Mutating a minibinder against the Flavobacteriaceae protein YtxJ

Target, bacillithiol system redox-active protein YtxJ: MGVFGNMFKKSSGQKKEEVKQNNINWIPLKTVDQIKAVTKRSHNKPVGIFKHSTRCAISKTVIKNFDQGFPKELNEKIDIFYIDLLNYRDVSNEVGYEYQVLHQSPQFLLINKGEAVLHASHYDITQIDLEKILK

Starting minibinder, 65 residues: QHMTLSEAVTDFKQYLKHMRRKKREREAAGEGTAGDREQRIKILQRAAKLAAVQPRALPILLALA

Co-folded model of the target and the binder:
């Protein structure tokens, strides 16, 4: 499920599909067990984790700008997960324990080889130059 | 970042539970005491991170560690 409700969904009889384009191939992070998979993946290529609150205007603006500024070709170099903070607080807490980063909302973590090699919060997230970091 | 004293103490108690679970997993995997020193360092690092945002927590966190 995409954060923006990426609805490649054809309603019965609708011609005006409300398909939102996302540059990031968002992967939902919904269980504590998935965190083990994130750590394992991070040994093959970097993994991003975006903590997003659907009720927070700052979080909505930040995730939109982060996605819009993301070059689509980087999806080959990084897998990016998102956590819906309203529904998956336990998962968000466990991420903070596993990678030793105190929780913020919104927050982005870059995981490499099982460690958070950078993290940013709030509007600082939009300042990350992922293309440069992932060279 | 701002955090109340209660929030800092709660976070640390939950972190300690997380670290105890990680230790049980290592023991179940036959690793013995491997990683115990590293775990102790991580626990102290968490206490330091919490104390940086809520300094009044530090004595409580050290007592819990």
């Amino acid at each position: 499920m995409g954060v923006f409700g990426n609805m490649f969904k054809k309603s019965s009889g609708q011609k005006k599909e409300e398909v939102k384009q996302n540059n990031i191939n968002w992967i939902p992070l919904k269980t504590v067990d998935q965190i083990k998979a994130v750590t394992k993946r991070s040994h093959n290529k970097p993994v991003g984790i975006f903590k997003h609150s659907t009720r927070c205007a700052i979080s909505k603006t930040v995730i939109k700008n982060f996605d819009q500024g993301f070059p689509k070709e980087l999806n080959e170099k990084i897998d990016i997960f998102y956590i819906d903070l309203l529904n998956y607080r336990d998962v968000s807490n466990e991420v903070g324990y596993e990678y030793q980063v105190l929780h913020q909302s919104p927050q982005f973590l870059l995981i490499n080889k099982g460690e958070a090699v950078l993290h940013a919060s709030h509007y600082d997230i939009t300042q990350i130059d992922l293309e440069k970091i992932l060279k | 970042q701002h955090m109340t004293l209660s929030e800092a103490v709660t976070d640390f108690k939950q972190y300690l539970k997380h670290m105890r679970r990680k230790k049980r997993e290592r023991e179940a995997a036959g690793e013995g005491t491997a990683g115990d020193r590293e775990q102790r360092i991580k626990i102290l690092q968490r206490a330091a991170k919490l104390a940086a945002v809520q300094p009044r927590a530090l004595p409580i966190l050290l007592a819990l560690a």

The site on the target comprises a helical stretch (N93, E94, G96, Y97, E98), the following loop (Q100, V101, L102, Q104), and helical residues V32 and K36. The starting binder's first helix lies mainly against the helical part, and its second mainly against the loop. All structures and binding outcomes here come from computation, with nothing measured experimentally. Mutations are always in the binder, and each candidate is built on and compared with the baseline, the best design so far.

1. With H18F, the binder is predicted to bind the target far more avidly. In the first helix, H18 hydrogen bonds to target E94 and rests against Y97 and E98. Phenylalanine gives up the hydrogen bond but packs against all three, while binder E25 loses its salt bridge to target K36. A nonpolar ring probably suits the tyrosine and the glutamates' aliphatic stems better. This becomes the baseline.

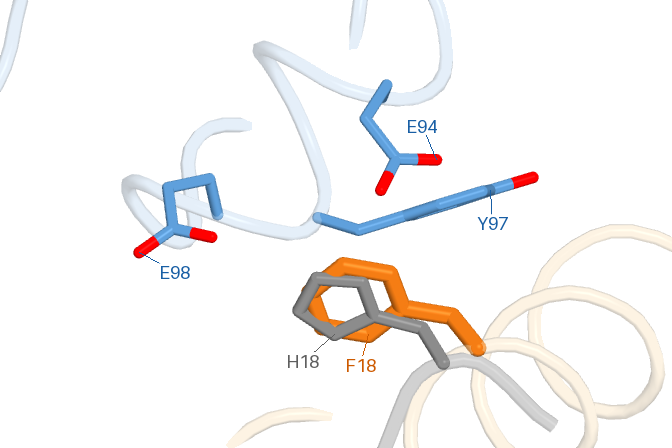
H18F beside target E94, Y97 and E98, with the old side chain gray, the new one orange and target residues blue. Each close-up shows one of several predicted models, with close polar atoms joined by dashes; only those that persist from model to model count as bonds in the text.

2. Carrying Q14R, E38D and R46W, the binder is expected to bind more readily. In the second helix, W46 trades arginine's hydrogen bonds to target Q100 and the G96 backbone for broader packing across G96, Y97, Q100, V101 and L102. R14 keeps touching target Y97, adds a hydrogen bond to it and reaches N93; position 38 makes no lasting contact either way. Binder D11 also engages Y97 and the E25 salt bridge returns, though K42 loses a backbone hydrogen bond to target Q100. No mutation can be credited alone, and all three enter the baseline.

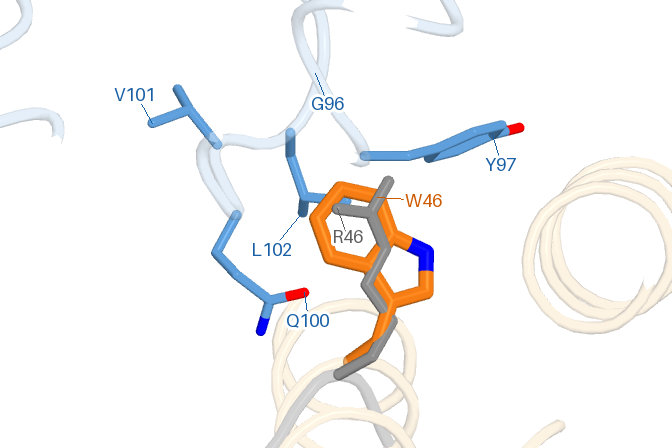
R46W with target G96, Y97, Q100, V101 and L102.

3. The F18D, E25R, L50I mutant should, by prediction, bind far less avidly than the baseline. No reliable pose emerges, so the explanation is inferred from the old contacts. Aspartate replaces a ring with negative charge beside target E94 and E98, arginine faces the positive target K36, and isoleucine reshapes a contact with target L102.

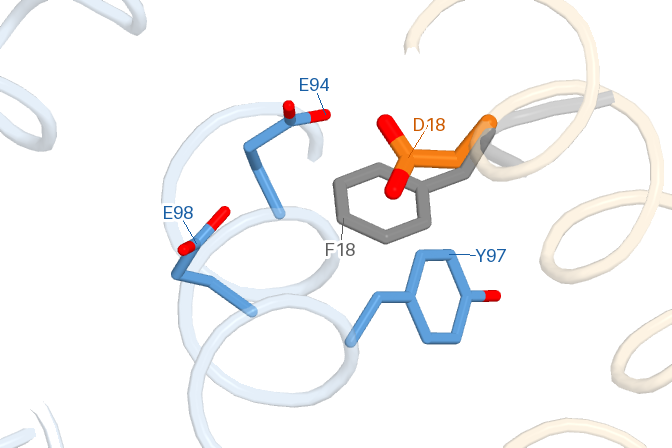
F18D laid onto the earlier design's pose, with target E94, Y97 and E98.

4. Modeled here are Q1H, Y15T and K42H, which appear to impair binding severely. In the baseline, Q1 hydrogen bonds to target Q104, Y15 touches Y97 and hydrogen bonds to Q100, and K42 leans on Q100. The candidate cannot be placed with confidence. Threonine is probably too short to do the tyrosine's job, though the other mutations may contribute.

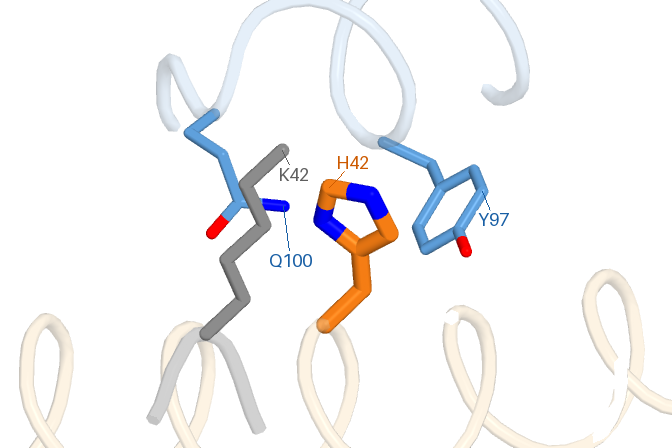
K42H with target Y97 and Q100.

5. Y15I, K42V and K49Q together appear strongly detrimental to predicted binding. All three original side chains contact target Q100, with Y15 also on Y97 and K49 on L102. The new contacts are uncertain, but isoleucine cannot supply the tyrosine's hydroxyl, and two added beta-branched residues may weaken the helices.

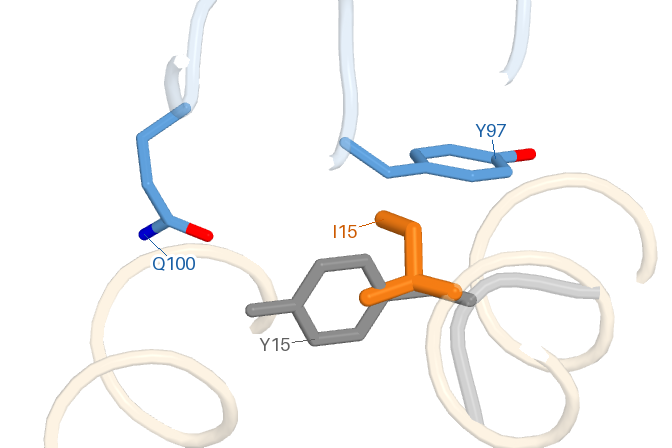
Y15I laid onto the earlier design's pose, with target Y97 and Q100.

6. With R14L, F18D and R21W, the binder is expected to bind far less avidly, and it finds no convincing pose. These first-helix mutations remove the side chains that hydrogen bond to target Y97, cover E94, Y97 and E98, and form a salt bridge with E94, respectively. Losing two positive charges and adding a negative one plausibly suits this acidic patch poorly.

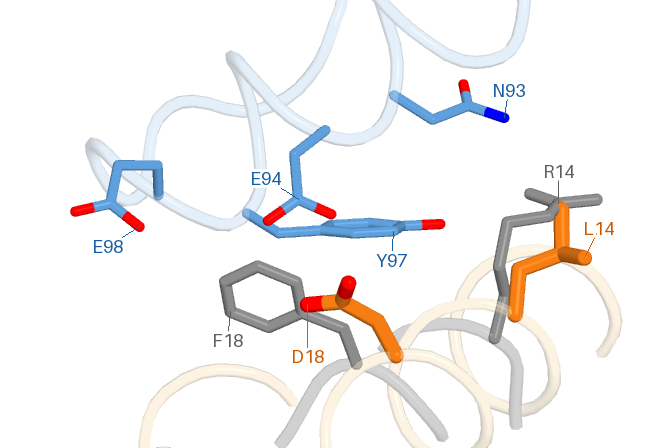
F18D and R14L with target N93, E94, Y97 and E98.

7. Given D11P, K42N and Q45R, the binder is predicted to bind much less readily. D11 normally touches and hydrogen bonds to target Y97, while K42 rests on target Q100 and Q45 only grazes it. There is no trustworthy pose to inspect, but proline is a natural suspect because it interrupts a helix's backbone hydrogen bonding.

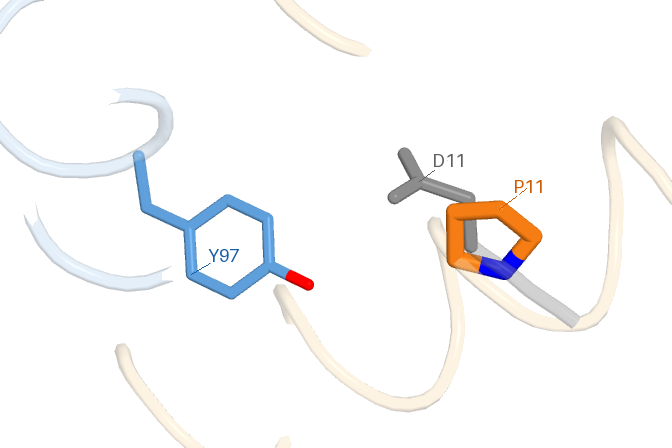
D11P with target Y97.

8. The R14W, Y15V, E25Q mutant is computed to bind far less avidly than the baseline. W14 and V15 still touch target Y97, but their predecessors' hydrogen bonds to Y97 and Q100 are gone, as is the N93 contact. Q25 scarcely reaches target K36, and binder K49 leaves target L102. Simply keeping hydrophobic groups against Y97 seems insufficient.

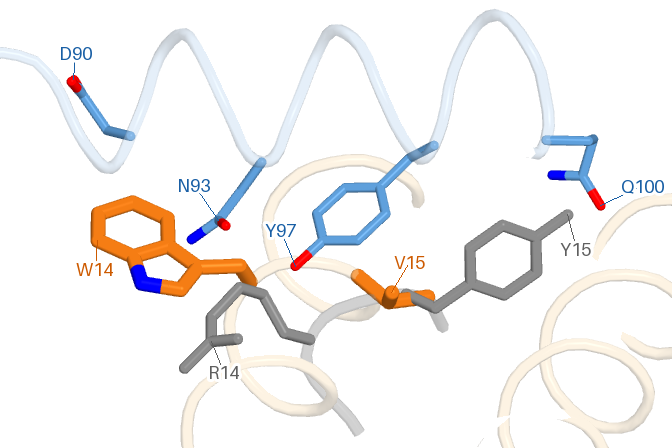
R14W and Y15V with target D90, N93, Y97 and Q100.

9. Modeling D11W, F18Y and K42N suggests that they greatly impair binding, leaving no dependable pose. Tyrosine keeps the ring at 18 but adds a hydroxyl near target E94 and E98. Tryptophan puts bulk where D11 hydrogen bonds to target Y97, and asparagine shortens the side chain lying on target Q100. Whether Y18 alone would be tolerated remains open.

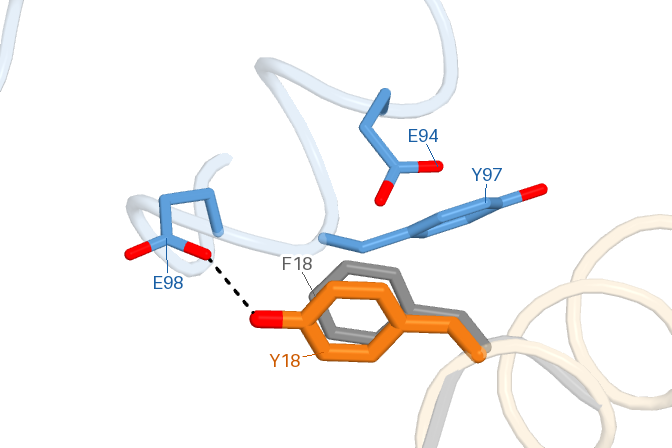
F18Y with target E94, Y97 and E98.

10. R14F, Y15L and F18A appear highly detrimental to computed binding. F14 only brushes target Y97, L15 loses the hydrogen bond to Q100, and A18 keeps Y97 but loses E94 and E98. The interface shifts: binder K22 switches from target E98 to E94, binder D11 and L15 make backbone hydrogen bonds with Y97, and binder V53 meets target L102. These gains apparently cannot replace the lost contacts.

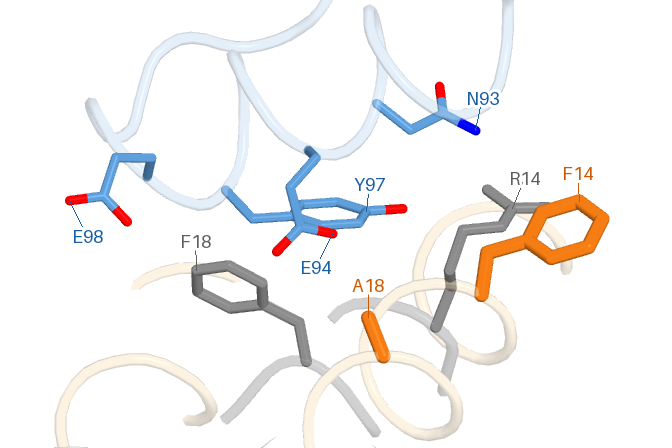
F18A and R14F with target N93, E94, Y97 and E98.

11. With R20E, A34E and K49L, the binder is predicted to bind about as before. Positions 20, in the first helix, and 34, in a loop, have no persistent target contact before or after. L49 keeps target L102 but releases Q100, which gains hydrogen bonds with binder K42 (through backbone) and Q45. The exchange seems even, and the baseline stays.

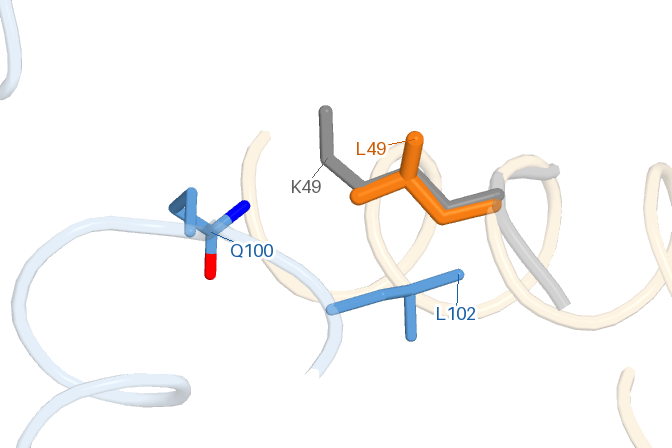
K49L with target Q100 and L102.

12. Carrying R14E, the binder is expected to bind about as readily as the baseline, which is kept. Glutamate still lies against target Y97 but loses the hydrogen bond and the N93 contact. Tolerance of a charge reversal suggests those extras matter little, and points indirectly to R46W as the main contributor in candidate 2.

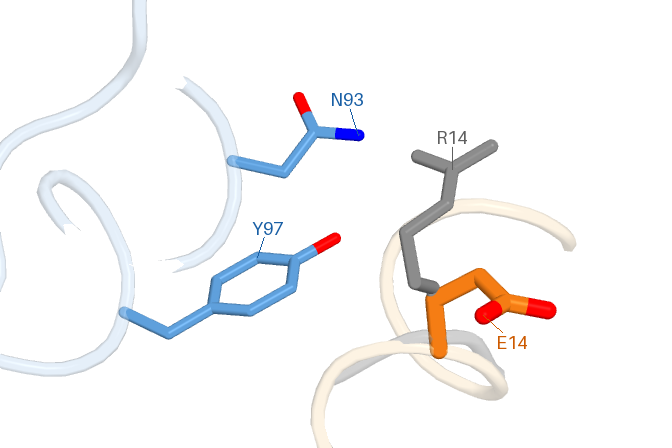
R14E with target N93 and Y97.

13. The R21H, K22I, E25R mutant should bind less avidly than the baseline, according to the model. The original first-helix residues form salt bridges with target E94, E98 and K36, respectively. H21 and I22 make no lasting contact, and R25 brings like charge close to K36. Charge pairing thus seems useful collectively, although the individual shares are unresolved.

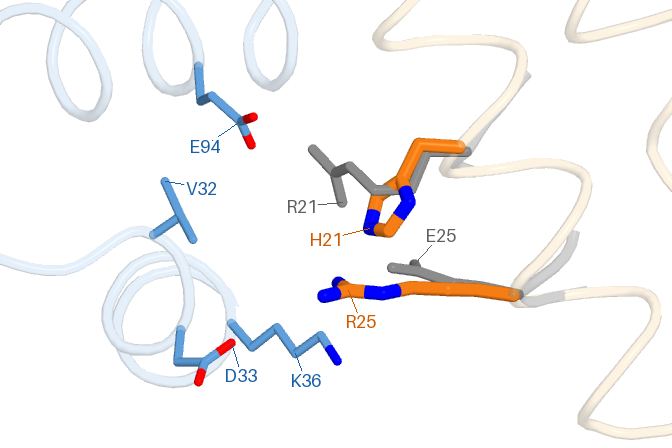
E25R and R21H with target V32, D33, K36 and E94.

14. Modeled in this case is E25M, which appears to leave binding essentially unaffected. The salt bridge with target K36 gives way to a glancing contact, so that pair looks dispensable. Candidate 13 more likely suffers from losing the other bridges or from added repulsion. The baseline keeps E25.

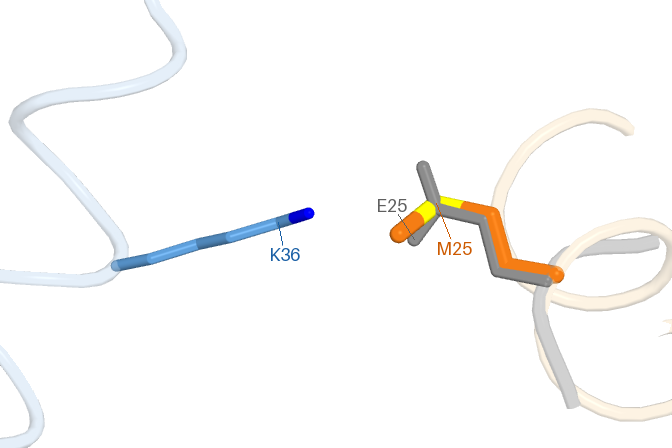
E25M with target K36.

15. R21L, E25D and W46V appear very detrimental to predicted binding, and no pose is well supported. Valine is probably too small to cover target G96, Y97, Q100, V101 and L102 as tryptophan does. However, leucine also removes the charge paired with target E94, and aspartate shortens the reach toward K36, so W46V cannot take all the blame.

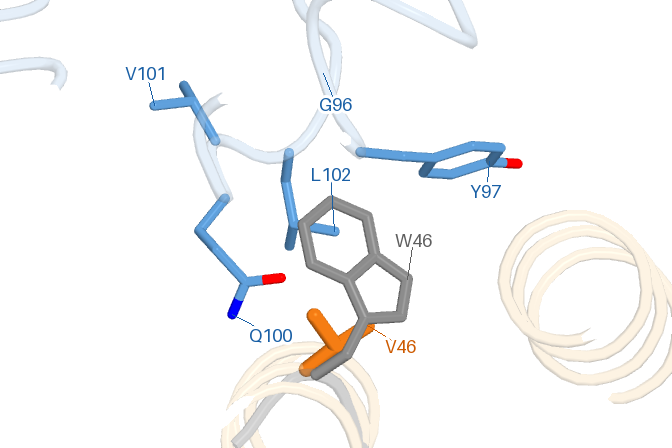
W46V laid onto the earlier design's pose, with target G96, Y97, Q100, V101 and L102.

16. With K49L alone, the binder is expected to bind much as before. As in candidate 11, leucine holds target L102 and drops Q100, while binder K42 and Q45 gain hydrogen bonds to Q100. An aliphatic contact seems sufficient here, without the charge. The mutation is not carried forward.

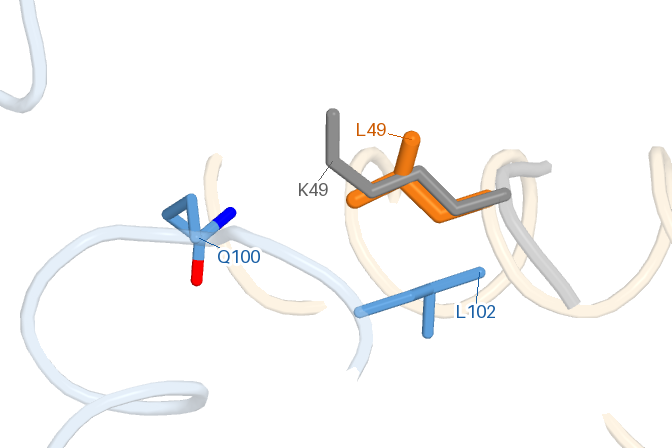
K49L beside target Q100 and L102.

17. Given Q45R, the binder is predicted to bind about as readily as before, and the baseline stands. Both side chains merely skim target Q100 from the second helix. This suggests that D11P, K42N or both account for the loss in candidate 7.

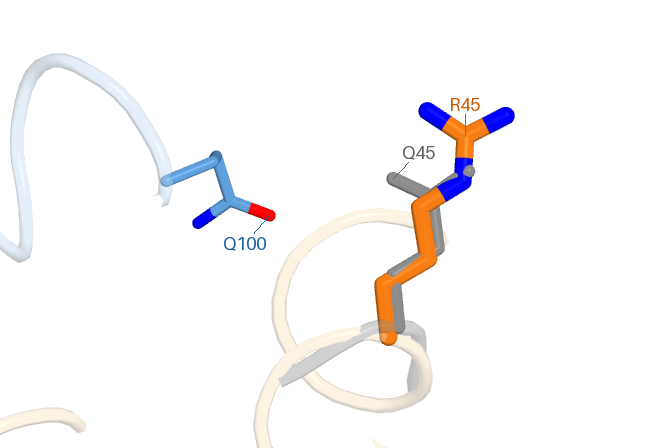
Q45R with target Q100.

The best design overall is candidate 2, carrying Q14R, H18F, E38D and R46W. Its modeled interface is confident, and it is predicted to bind far better than the start.

Final sequence: QHMTLSEAVTDFKRYLKFMRRKKREREAAGEGTAGDRDQRIKILQWAAKLAAVQPRALPILLALA

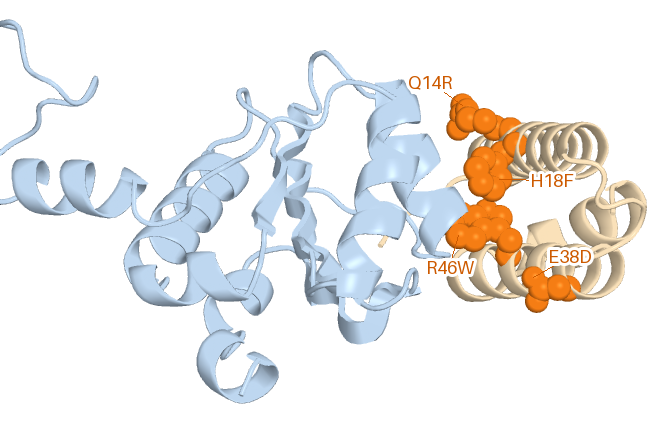
The final complex, with the target pale blue, the binder pale orange and side chains that differ from the start as orange spheres.

For this target, the predictions favor aromatic side chains gathered around its Y97. The clearest case is phenylalanine at binder position 18, the only gain isolated by a single mutation. They also favor tryptophan at 46, spanning the target's helix and loop, and tyrosine at 15, touching Y97 while hydrogen bonding to Q100. Both of those preferences are inferred from combined mutations.

Around that core, the predictions favor keeping positive residues at binder 21 and 22 opposite target E94 and E98, and aliphatic contact from 49 and 50 to target L102. Binder D11 and K42 are prudent to retain, although neither is changed alone. Positions 14, 25, 45 and 49 each tolerate a quite different side chain. The changes to avoid, judging from the combinations predicted to bind worse, are shrinking the aromatics at 15, 18 or 46, placing an acid beside target E94 and E98, facing target K36 with a positive charge, and putting proline in the first helix.